# Mutations in a minibinder against a histidine phosphatase family protein

The target is a histidine phosphatase family protein from the Terrabacteria group, possibly a single domain of it. Its site comprises an exposed, largely hydrophobic strand and the neighbouring helices and loops.

Target sequence: MTKICLIRHGQTDWNKLQRIQGRIDNPINMIGSNQAKTTGLYLKKHDPKWDVIMCSPLSRTIQTAEIIAQQLNYQHPIIVNPNVIEREFGEADGVIITPEVYQRIINDDYKNLEITTTLQQRARNAIIEIGRKYPNQKVLIVTHSHFIKGLFTTLDLGVTFTSPLYNGSLSYITIENDEFHSPIFNIKTD

Starting binder, 63 residues: MPFLVQYGKSKLLIEPNFSKKDLKKLIKKLFEKGNKVRFSKDKDKPKKVTLKEAEKEIDEYYQ

This is the structural model for those sequences.
């Protein structure tokens, strides 16, 4: 049994502007830094003990993980795991989010966009592999909106890619014998 | 073999499935932010490096 908490990175300027950033490597902004600190303090108060902190290779997730690790007095290296990177958005990168743009994303209708089912399979496989590597441990994973939704849309919770997921939010899942249990989506920490 | 990257108060352990290109990009950004960077292969004791020295170590690993 592995207890996993997936954390959406802190706000970037492109989040504030509602621009799709995908794998474009934007840093968190000042609001994002405060969100990461608030999430770290929330975890310190309510769920402080974690064996592993990992993140995607993008700057915004590394920066968020560093702030959270500091709040938790985490003493180990943060693991950088490419398998938990954001969805590849291809030619949707930089586009302002409108209902029409989002409908095209849902329909897999951009050149070089990671297909929805491919994203979902990658998210499930990444979490299964982590469950196998860290048995009986608690793992924090700082990652991205579509990675988290890629997993949670497969879990029969009514979560869709249009469901809100806040920067700095916590989403929980346990994994045992390659099966997902006890999912909780989008806990606000402020 | 994973790399250990150390700067400021931060330690990162880079998973072995990281591409050469992406690892170089990550290291370059740390130097662009003005960090003093310590780096090693194989979880050995990290040593202070220049950007060129780190890129050489990365190139040698991916040979």
């Amino acid at each position: 049994m592995t207890k996993i908490c997936l954390i959406r990175h802190g706000q970037t300027d492109w989040n504030k502007l509602q621009r799709i950033q995908g794998r474009i490597d934007n840093p968190i902004n000042m609001i994002g830094s405060n969100q990461a600190k608030t999430t770290g303090l929330y975890l310190k108060k309510h769920d402080p003990k974690w064996d592993v902190i990992m993140c995607s290779p993008l700057s915004r997730t590394i920066q968020t993980a560093e702030i959270i690790a500091q709040q938790l007095n985490y003493q180990h290296p943060i693991i950088v795991n490419p398998n938990v990177i954001e969805r590849e958005f291809g030619e949707a990168d930089g586009v302002i989010i409108t209902p029409e743009v989002y409908q095209r994303i849902i329909n897999d209708d951009y050149k070089n966009l990671e297909i929805t089912t491919t994203l979902q399979q990658r998210a499930r496989n990444a979490i299964i592999e982590i469950g196998r590597k860290y048995p009986n441990q608690k793992v924090l994973i700082v990652t991205h909106s579509h990675f988290i939704k890629g997993l949670f849309t497969t879990l029969d919770l009514g979560v869709t890619f249009t469901s809100p997921l806040y920067n700095g939010s916590l989403s929980y899942i346990t994994i045992e014998n390659d099966e997902f249990h006890s999912p909780i989506f989008n806990i606000k920490t402020d | 073999m994973p790399f250990l990257v150390q700067y400021g108060k931060s330690k990162l352990l880079i998973e072995p499935n990281f591409s050469k290109k992406d690892l170089k990009k990550l290291i370059k950004k740390l130097f662009e932010k003005g960090n003093k960077v310590r780096f090693s292969k194989d979880k050995d004791k990290p040593k202070k490096v220049t950007l060129k020295e780190a890129e050489k170590e990365i190139d040698e690993y991916y040979q």

All structures and mutational effects described here come from computation, not from experiment.

Initially, the binder's second strand pairs with the target backbone at Ile78 and Val80. Binder Tyr7 and Ser10 hydrogen-bond to target Glu66, while binder Glu15 and Lys29 form salt bridges with target Lys133 and Asp25, respectively. Each mutant is built on and compared with the reference, the best design so far.

## p.Glu15Arg and p.Lys29Met

The predicted effect of this pair on binding is a large reduction. No reliable pose is obtained. Arginine would face target Lys133 with a like charge, and neutral methionine cannot form a salt bridge with target Asp25, so either mutation may contribute.

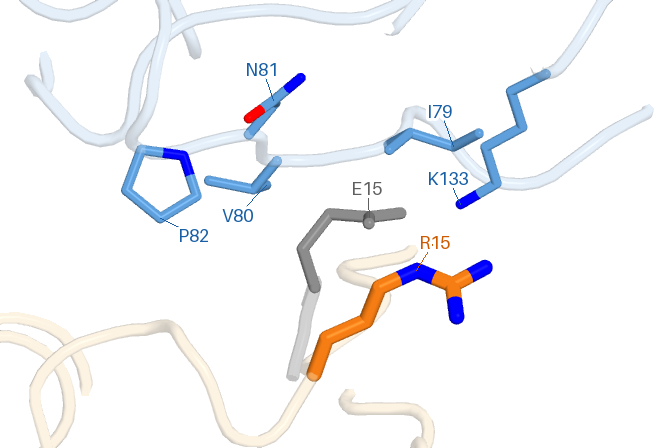
Binder p.Glu15Arg, overlaid on the earlier pose, with the old side chain gray, the new one orange and target residues, including Ile79 and Lys133, blue. Only one of the repeated predictions is pictured each time, with dashes for its possible hydrogen bonds; the description keeps to bonds found in a majority of the models.

## p.Leu12Pro and p.Leu26Phe

Status of this mutant: predicted affinity greatly diminished versus the reference. The binder cannot be placed with confidence. Its Leu12 previously lay against target Ile62, Ile78 and Val80, whereas its Leu26 only grazed Ile62. Proline suits strands poorly and plausibly disrupts this one, but is not tested alone.

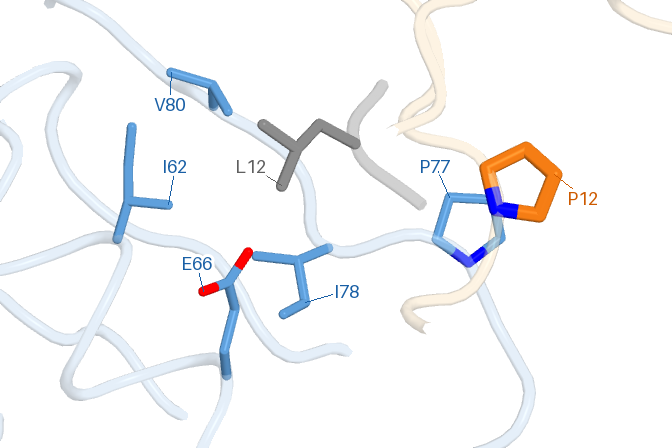
Binder p.Leu12Pro, overlaid on the earlier pose, near target Ile62, Ile78 and Val80.

## p.Leu13Asp and p.Leu26Ala

With these mutations, computed affinity decreases sharply. The pose is again uncertain. Aspartate would put a charge where binder Leu13 covers target Ile79, and alanine might loosen packing around the binder's first helix.

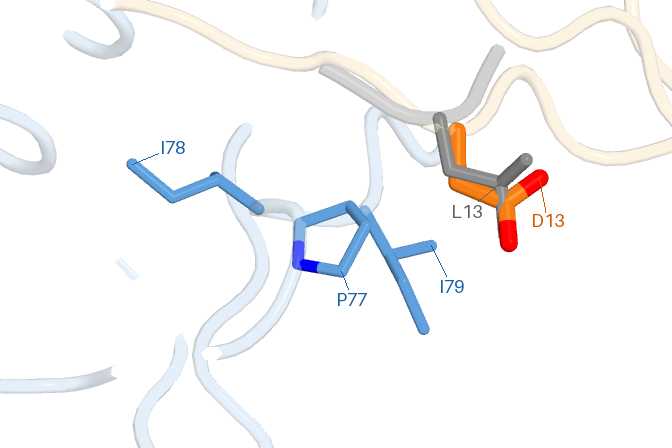
Binder p.Leu13Asp beside target Pro77, Ile78 and Ile79.

## p.Asn17Phe

The predicted effect of p.Asn17Phe is a large improvement. In this binder loop, asparagine contacted target Pro82 and hydrogen-bonded to Asn83, while phenylalanine only brushes Pro82 and Lys133. Elsewhere, binder Tyr7 trades its hydrogen bond to target Glu66 for packing against Ile62 and Gln63. Binder Ser10 leaves Glu66, and binder Lys9 gains a backbone hydrogen bond to it. The benefit may lie in this rearrangement more than in the ring's own contacts. The mutation is carried forward.

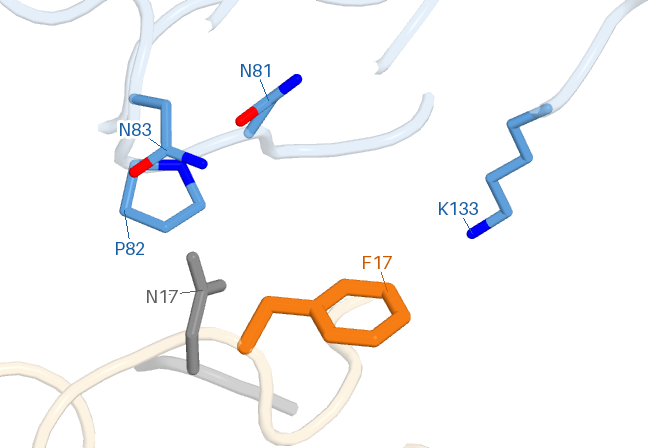
Binder p.Asn17Phe near target Pro82, Asn83 and Lys133.

## p.Ser10Asn, p.Phe17Leu and p.Phe18Leu

Status of this combination: modelled affinity greatly diminished. Binder position 10 exchanges a hydrogen bond to target Gln70 for contact with Glu66. Both leucines reach target Pro82, but Leu18 misses Val80, and the recently gained contacts of binder Tyr7 and Lys9 disappear. Smaller side chains may fill this patch less well, though individual effects are unresolved.

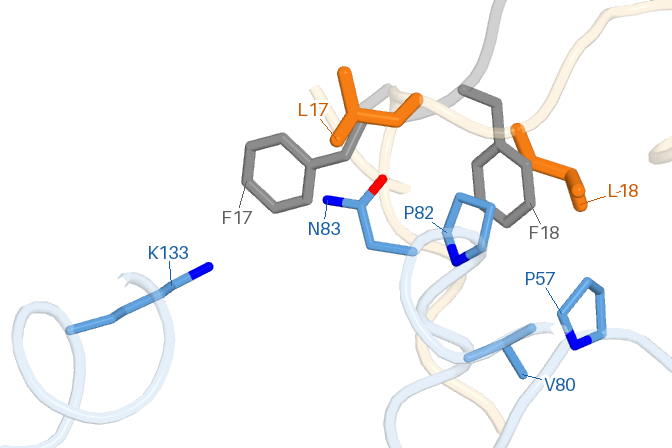
Binder p.Phe18Leu and p.Phe17Leu near target Pro57, Val80 and Pro82.

## p.Lys9Arg, p.Leu13Val and p.Lys29His

In this mutant, expected affinity falls far below the reference. Binder Arg9 keeps the backbone bond to target Glu66 but leaves Gln70, and binder Val13 contacts target Pro77 instead of Ile79. Binder His29 bonds to target Ser59 but gives up the Asp25 salt bridge and a bond to the Pro57 backbone. Any of these losses could matter.

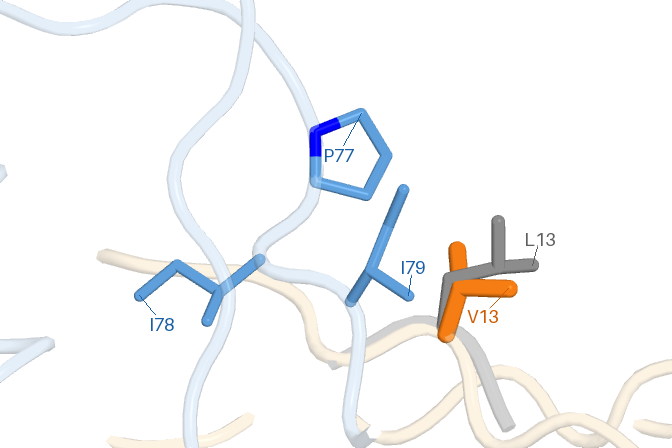
Binder p.Leu13Val beside target Pro77, Ile78 and Ile79.

## p.Lys29Tyr

The computed effect of p.Lys29Tyr on binding is a large reduction. Tyrosine rests against target Ser59, replacing lysine's interactions with Asp25 and the Pro57 backbone. Together with the methionine and histidine mutants, this suggests that the binder's first helix benefits from a flexible, positively charged side chain here.

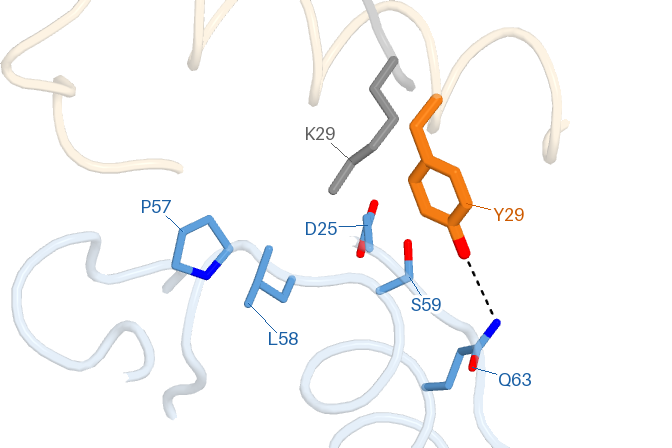
Binder p.Lys29Tyr near target Asp25, Pro57 and Ser59.

## p.Leu13Phe

Status of p.Leu13Phe: predicted affinity diminished. Strand pairing survives, but the side chain no longer lies against target Ile79, and binder Phe18 loses target Pro57, Val80 and Pro82. Hydrophobicity alone seems insufficient, with leucine's shape probably fitting better.

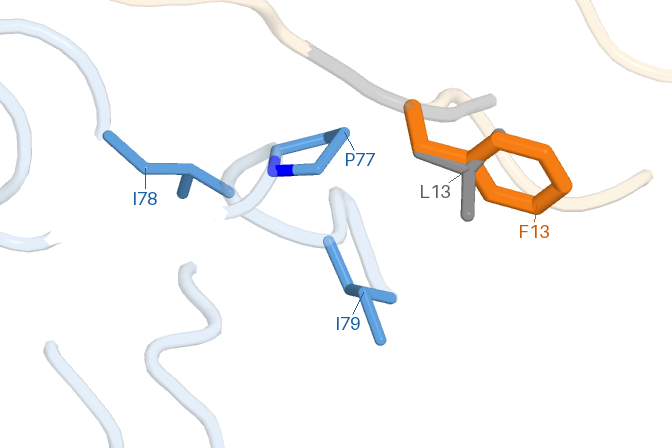
Binder p.Leu13Phe beside target Pro77, Ile78 and Ile79.

## p.Gln6Asp, p.Phe17Asn and p.Glu60Lys

With these three mutations, modelled affinity decreases steeply. Binder positions 6 and 60 have no persistent target contact before or after. Binder Asn17 meets target Pro82, but the Tyr7 packing and Lys9 backbone bond that accompanied Phe17 are lost, which may account for part of the decline.

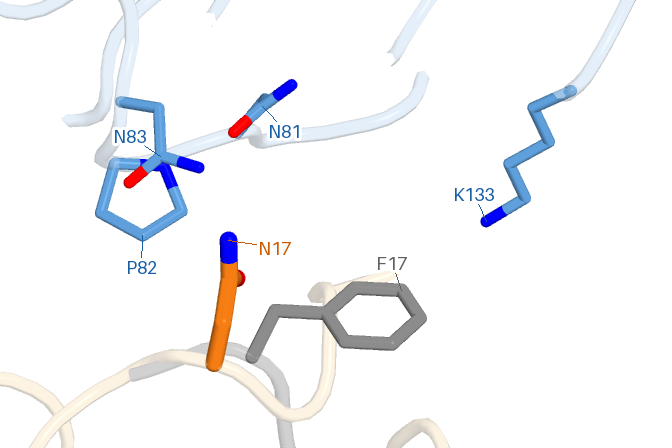
Binder p.Phe17Asn near target Pro82, Asn83 and Lys133.

## p.Leu13Tyr, p.Leu26Phe and p.Lys33Ala

The predicted effect of this set on binding is a large reduction. Binder Tyr13 adds contact with target Pro77 and binder Phe26 with target Ile62, while Ala33 loses lysine's faint contact with target Ser59. The binder shifts, and its Tyr7 stops packing against target Ile62, Gln63 and Glu66. Added bulk may gain local contacts at the expense of overall fit.

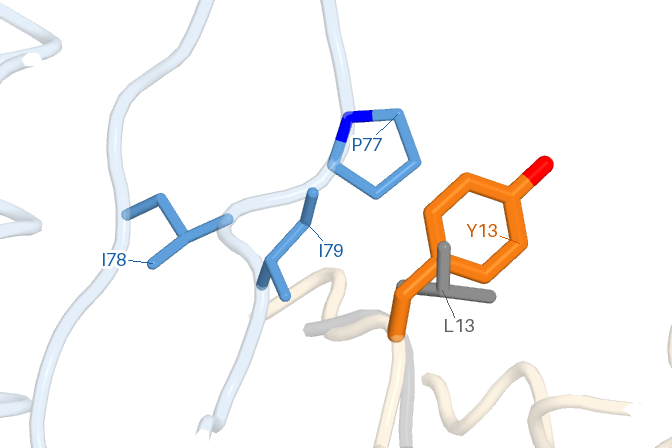
Binder p.Leu13Tyr beside target Pro77, Ile78 and Ile79.

## p.Tyr7Glu

Status of p.Tyr7Glu: computed affinity greatly diminished. The ring, on the binder's first strand, spanned target Ile62, Gln63 and Glu66. Glutamate contacts only Glu66, bringing two negative charges together. Repulsion and lost packing are both likely causes.

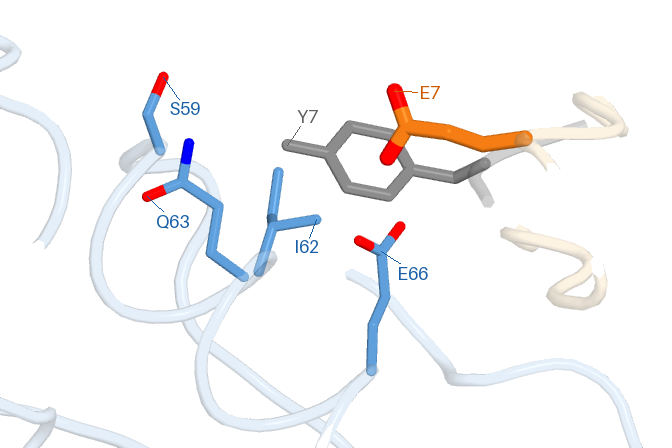
Binder p.Tyr7Glu near target Ile62, Gln63 and Glu66.

## p.Ser10Gly, p.Phe18Leu and p.Ser19Asp

Here, predicted affinity drops far below the reference. Binder Gly10 lacks serine's hydrogen bond to target Gln70, and binder Leu18 retains none of the ring's contacts with target Pro57, Val80 and Pro82. Binder position 19 has no stable contact in either form. Glycine may also weaken the strand.

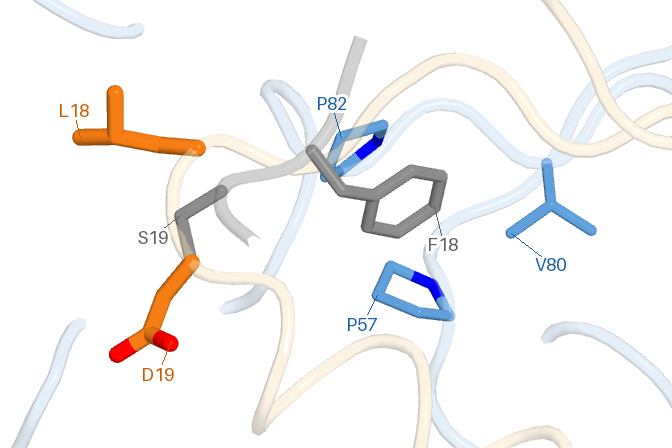
Binder p.Phe18Leu and p.Ser19Asp with target Pro57, Val80 and Pro82.

## p.Val49Ile and p.Glu60Lys

The modelled effect of this pair on binding is an improvement. Neither binder position, one in a loop and one in the second helix, engages the target consistently. Binder Phe17 gains target Pro57, while binder Phe18 loses Pro57, Val80 and Pro82. These contacts do not explain the gain. Both mutations are carried forward.

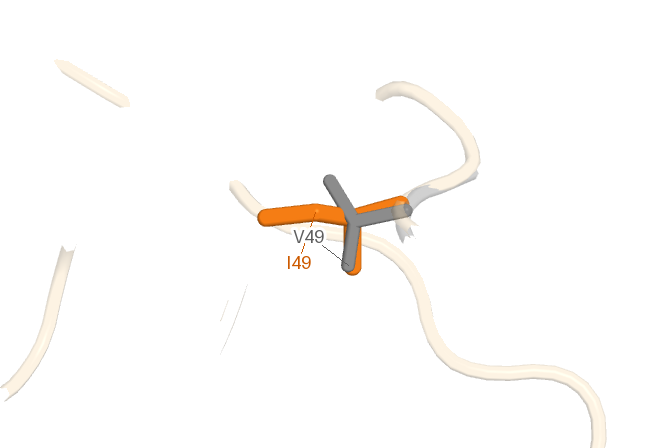
Binder p.Val49Ile, with no target residue near enough to draw.

## p.Phe17Asn

Status of p.Phe17Asn: expected affinity greatly diminished. Asparagine keeps contact with target Pro82 but not Pro57. Binder Tyr7 and Ser10 resume hydrogen bonding to target Glu66, as Tyr7 leaves Ile62 and Gln63 and binder Lys9 loses its backbone bond to Glu66. In this background, Phe17 appears to support the packed arrangement of Tyr7.

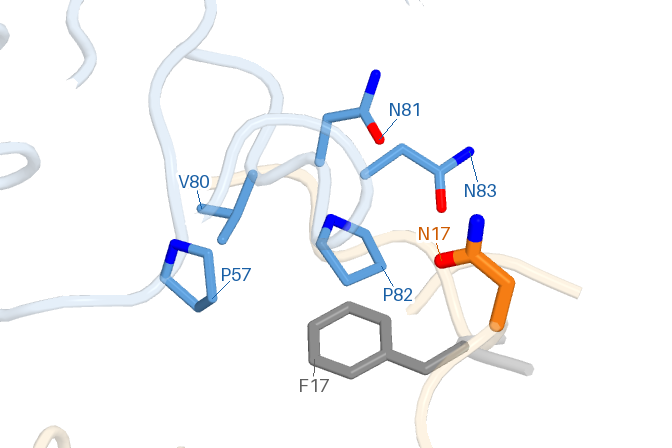
Binder p.Phe17Asn near target Pro57, Pro82 and Asn83.

## p.Pro2Phe, p.Phe17Asn and p.Asp44Glu

With these mutations, predicted affinity increases over the reference. Binder Asn17 again contacts only target Pro82, but now binder Phe18 regains Pro57, Val80 and Pro82, and binder Tyr7 stays packed. Binder positions 2 and 44 make no lasting target contact, yet one or both mutations apparently offset the cost of losing Phe17. Removing proline from the first strand might steady the fold, although the contacts cannot establish this. All three are carried forward.

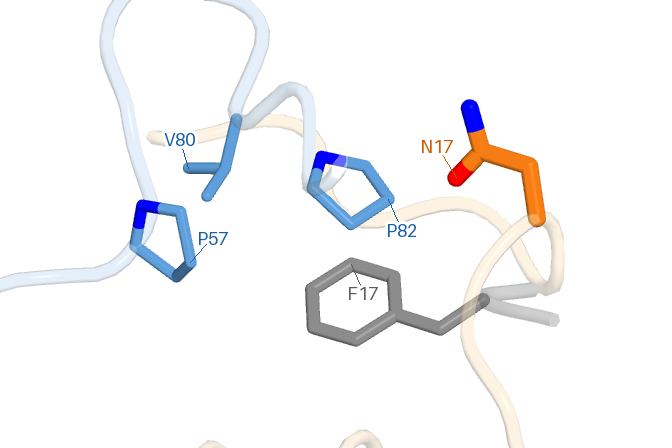
Binder p.Phe17Asn near target Pro57, Val80 and Pro82.

## p.Gln6Asp and p.Lys41Phe

The computed effect of this pair on binding is a large reduction. Neither position holds a target contact before or after, so the cause is presumably indirect. Binder Ser10, Leu13 and Phe18 lose their respective side-chain interactions with target Gln70, Ile79 and Val80.

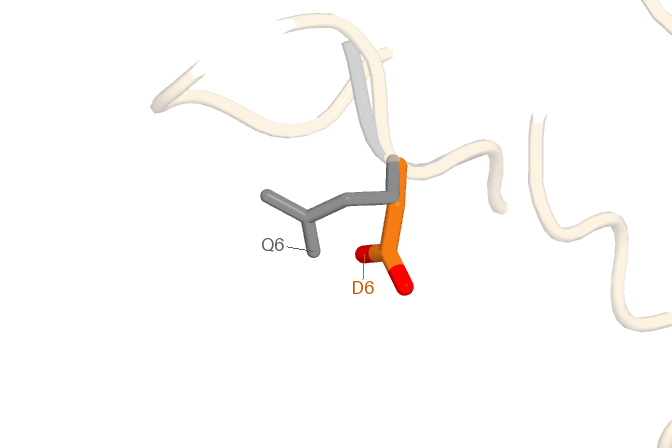
Binder p.Gln6Asp, with no target residue near enough to draw.

## p.Lys9Asn

Status of p.Lys9Asn: predicted affinity approximately retained. Both residues in this binder loop make backbone hydrogen bonds to target Glu66 and Gln70 and lie against Gln70, suggesting that the charge is dispensable. The reference keeps Lys9.

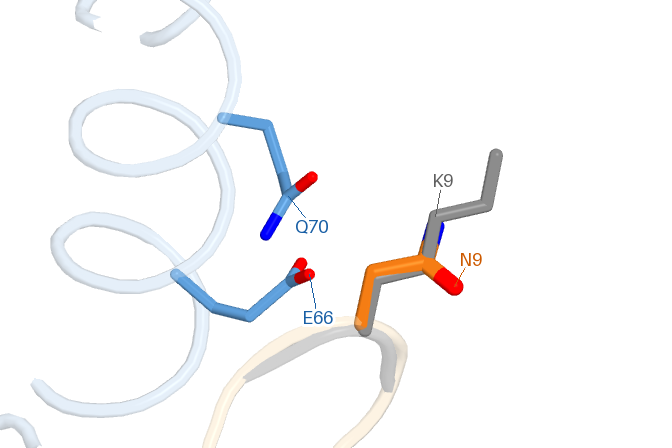
Binder p.Lys9Asn near target Glu66 and Gln70.

## Final design and target preferences

Best design overall: MFFLVQYGKSKLLIEPNFSKKDLKKLIKKLFEKGNKVRFSKDKEKPKKITLKEAEKEIDKYYQ

This design carries p.Pro2Phe, p.Asp44Glu, p.Val49Ile and p.Glu60Lys, with position 17 back at asparagine. Its interface is modelled with confidence, and its predicted binding is far better than at the start, although none of the four changed residues steadily contacts the target.

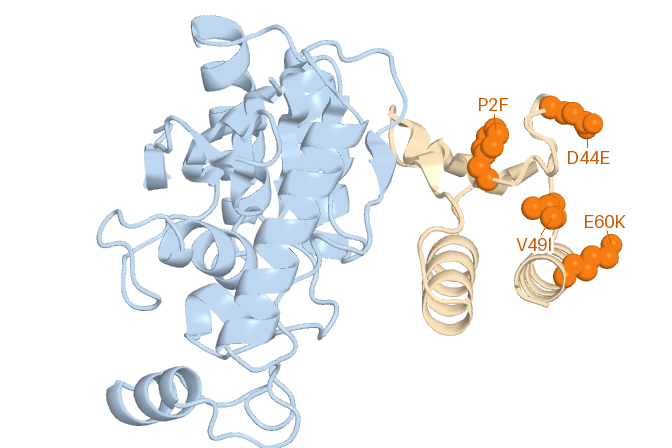
The final complex, with the target pale blue, the binder pale orange and side chains that differ from the start as orange spheres.

The predictions favor a binder strand paired with target Ile78 and Val80, with binder Leu12 against target Ile62, Ile78 and Val80 and binder Leu13 against Ile79. Around it, they favor binder Tyr7 lying along the target helix and a phenylalanine at binder position 17 or 18 covering target Pro57 and Pro82. Binder Lys29 supplies the preferred positive charge opposite target Asp25. Binder Glu15 opposite target Lys133 and Ser10 opposite Gln70 also appear useful, though neither is mutated alone.

The predictions disfavor an acidic residue at binder position 7, tyrosine at 29 and phenylalanine at 13. Less directly, combined mutations argue against proline at 12, aspartate at 6 or 13, arginine at 15 and leucine at 18. The preference at position 17 depends on the rest of the binder, so a residue there is best judged in the sequence that will carry it.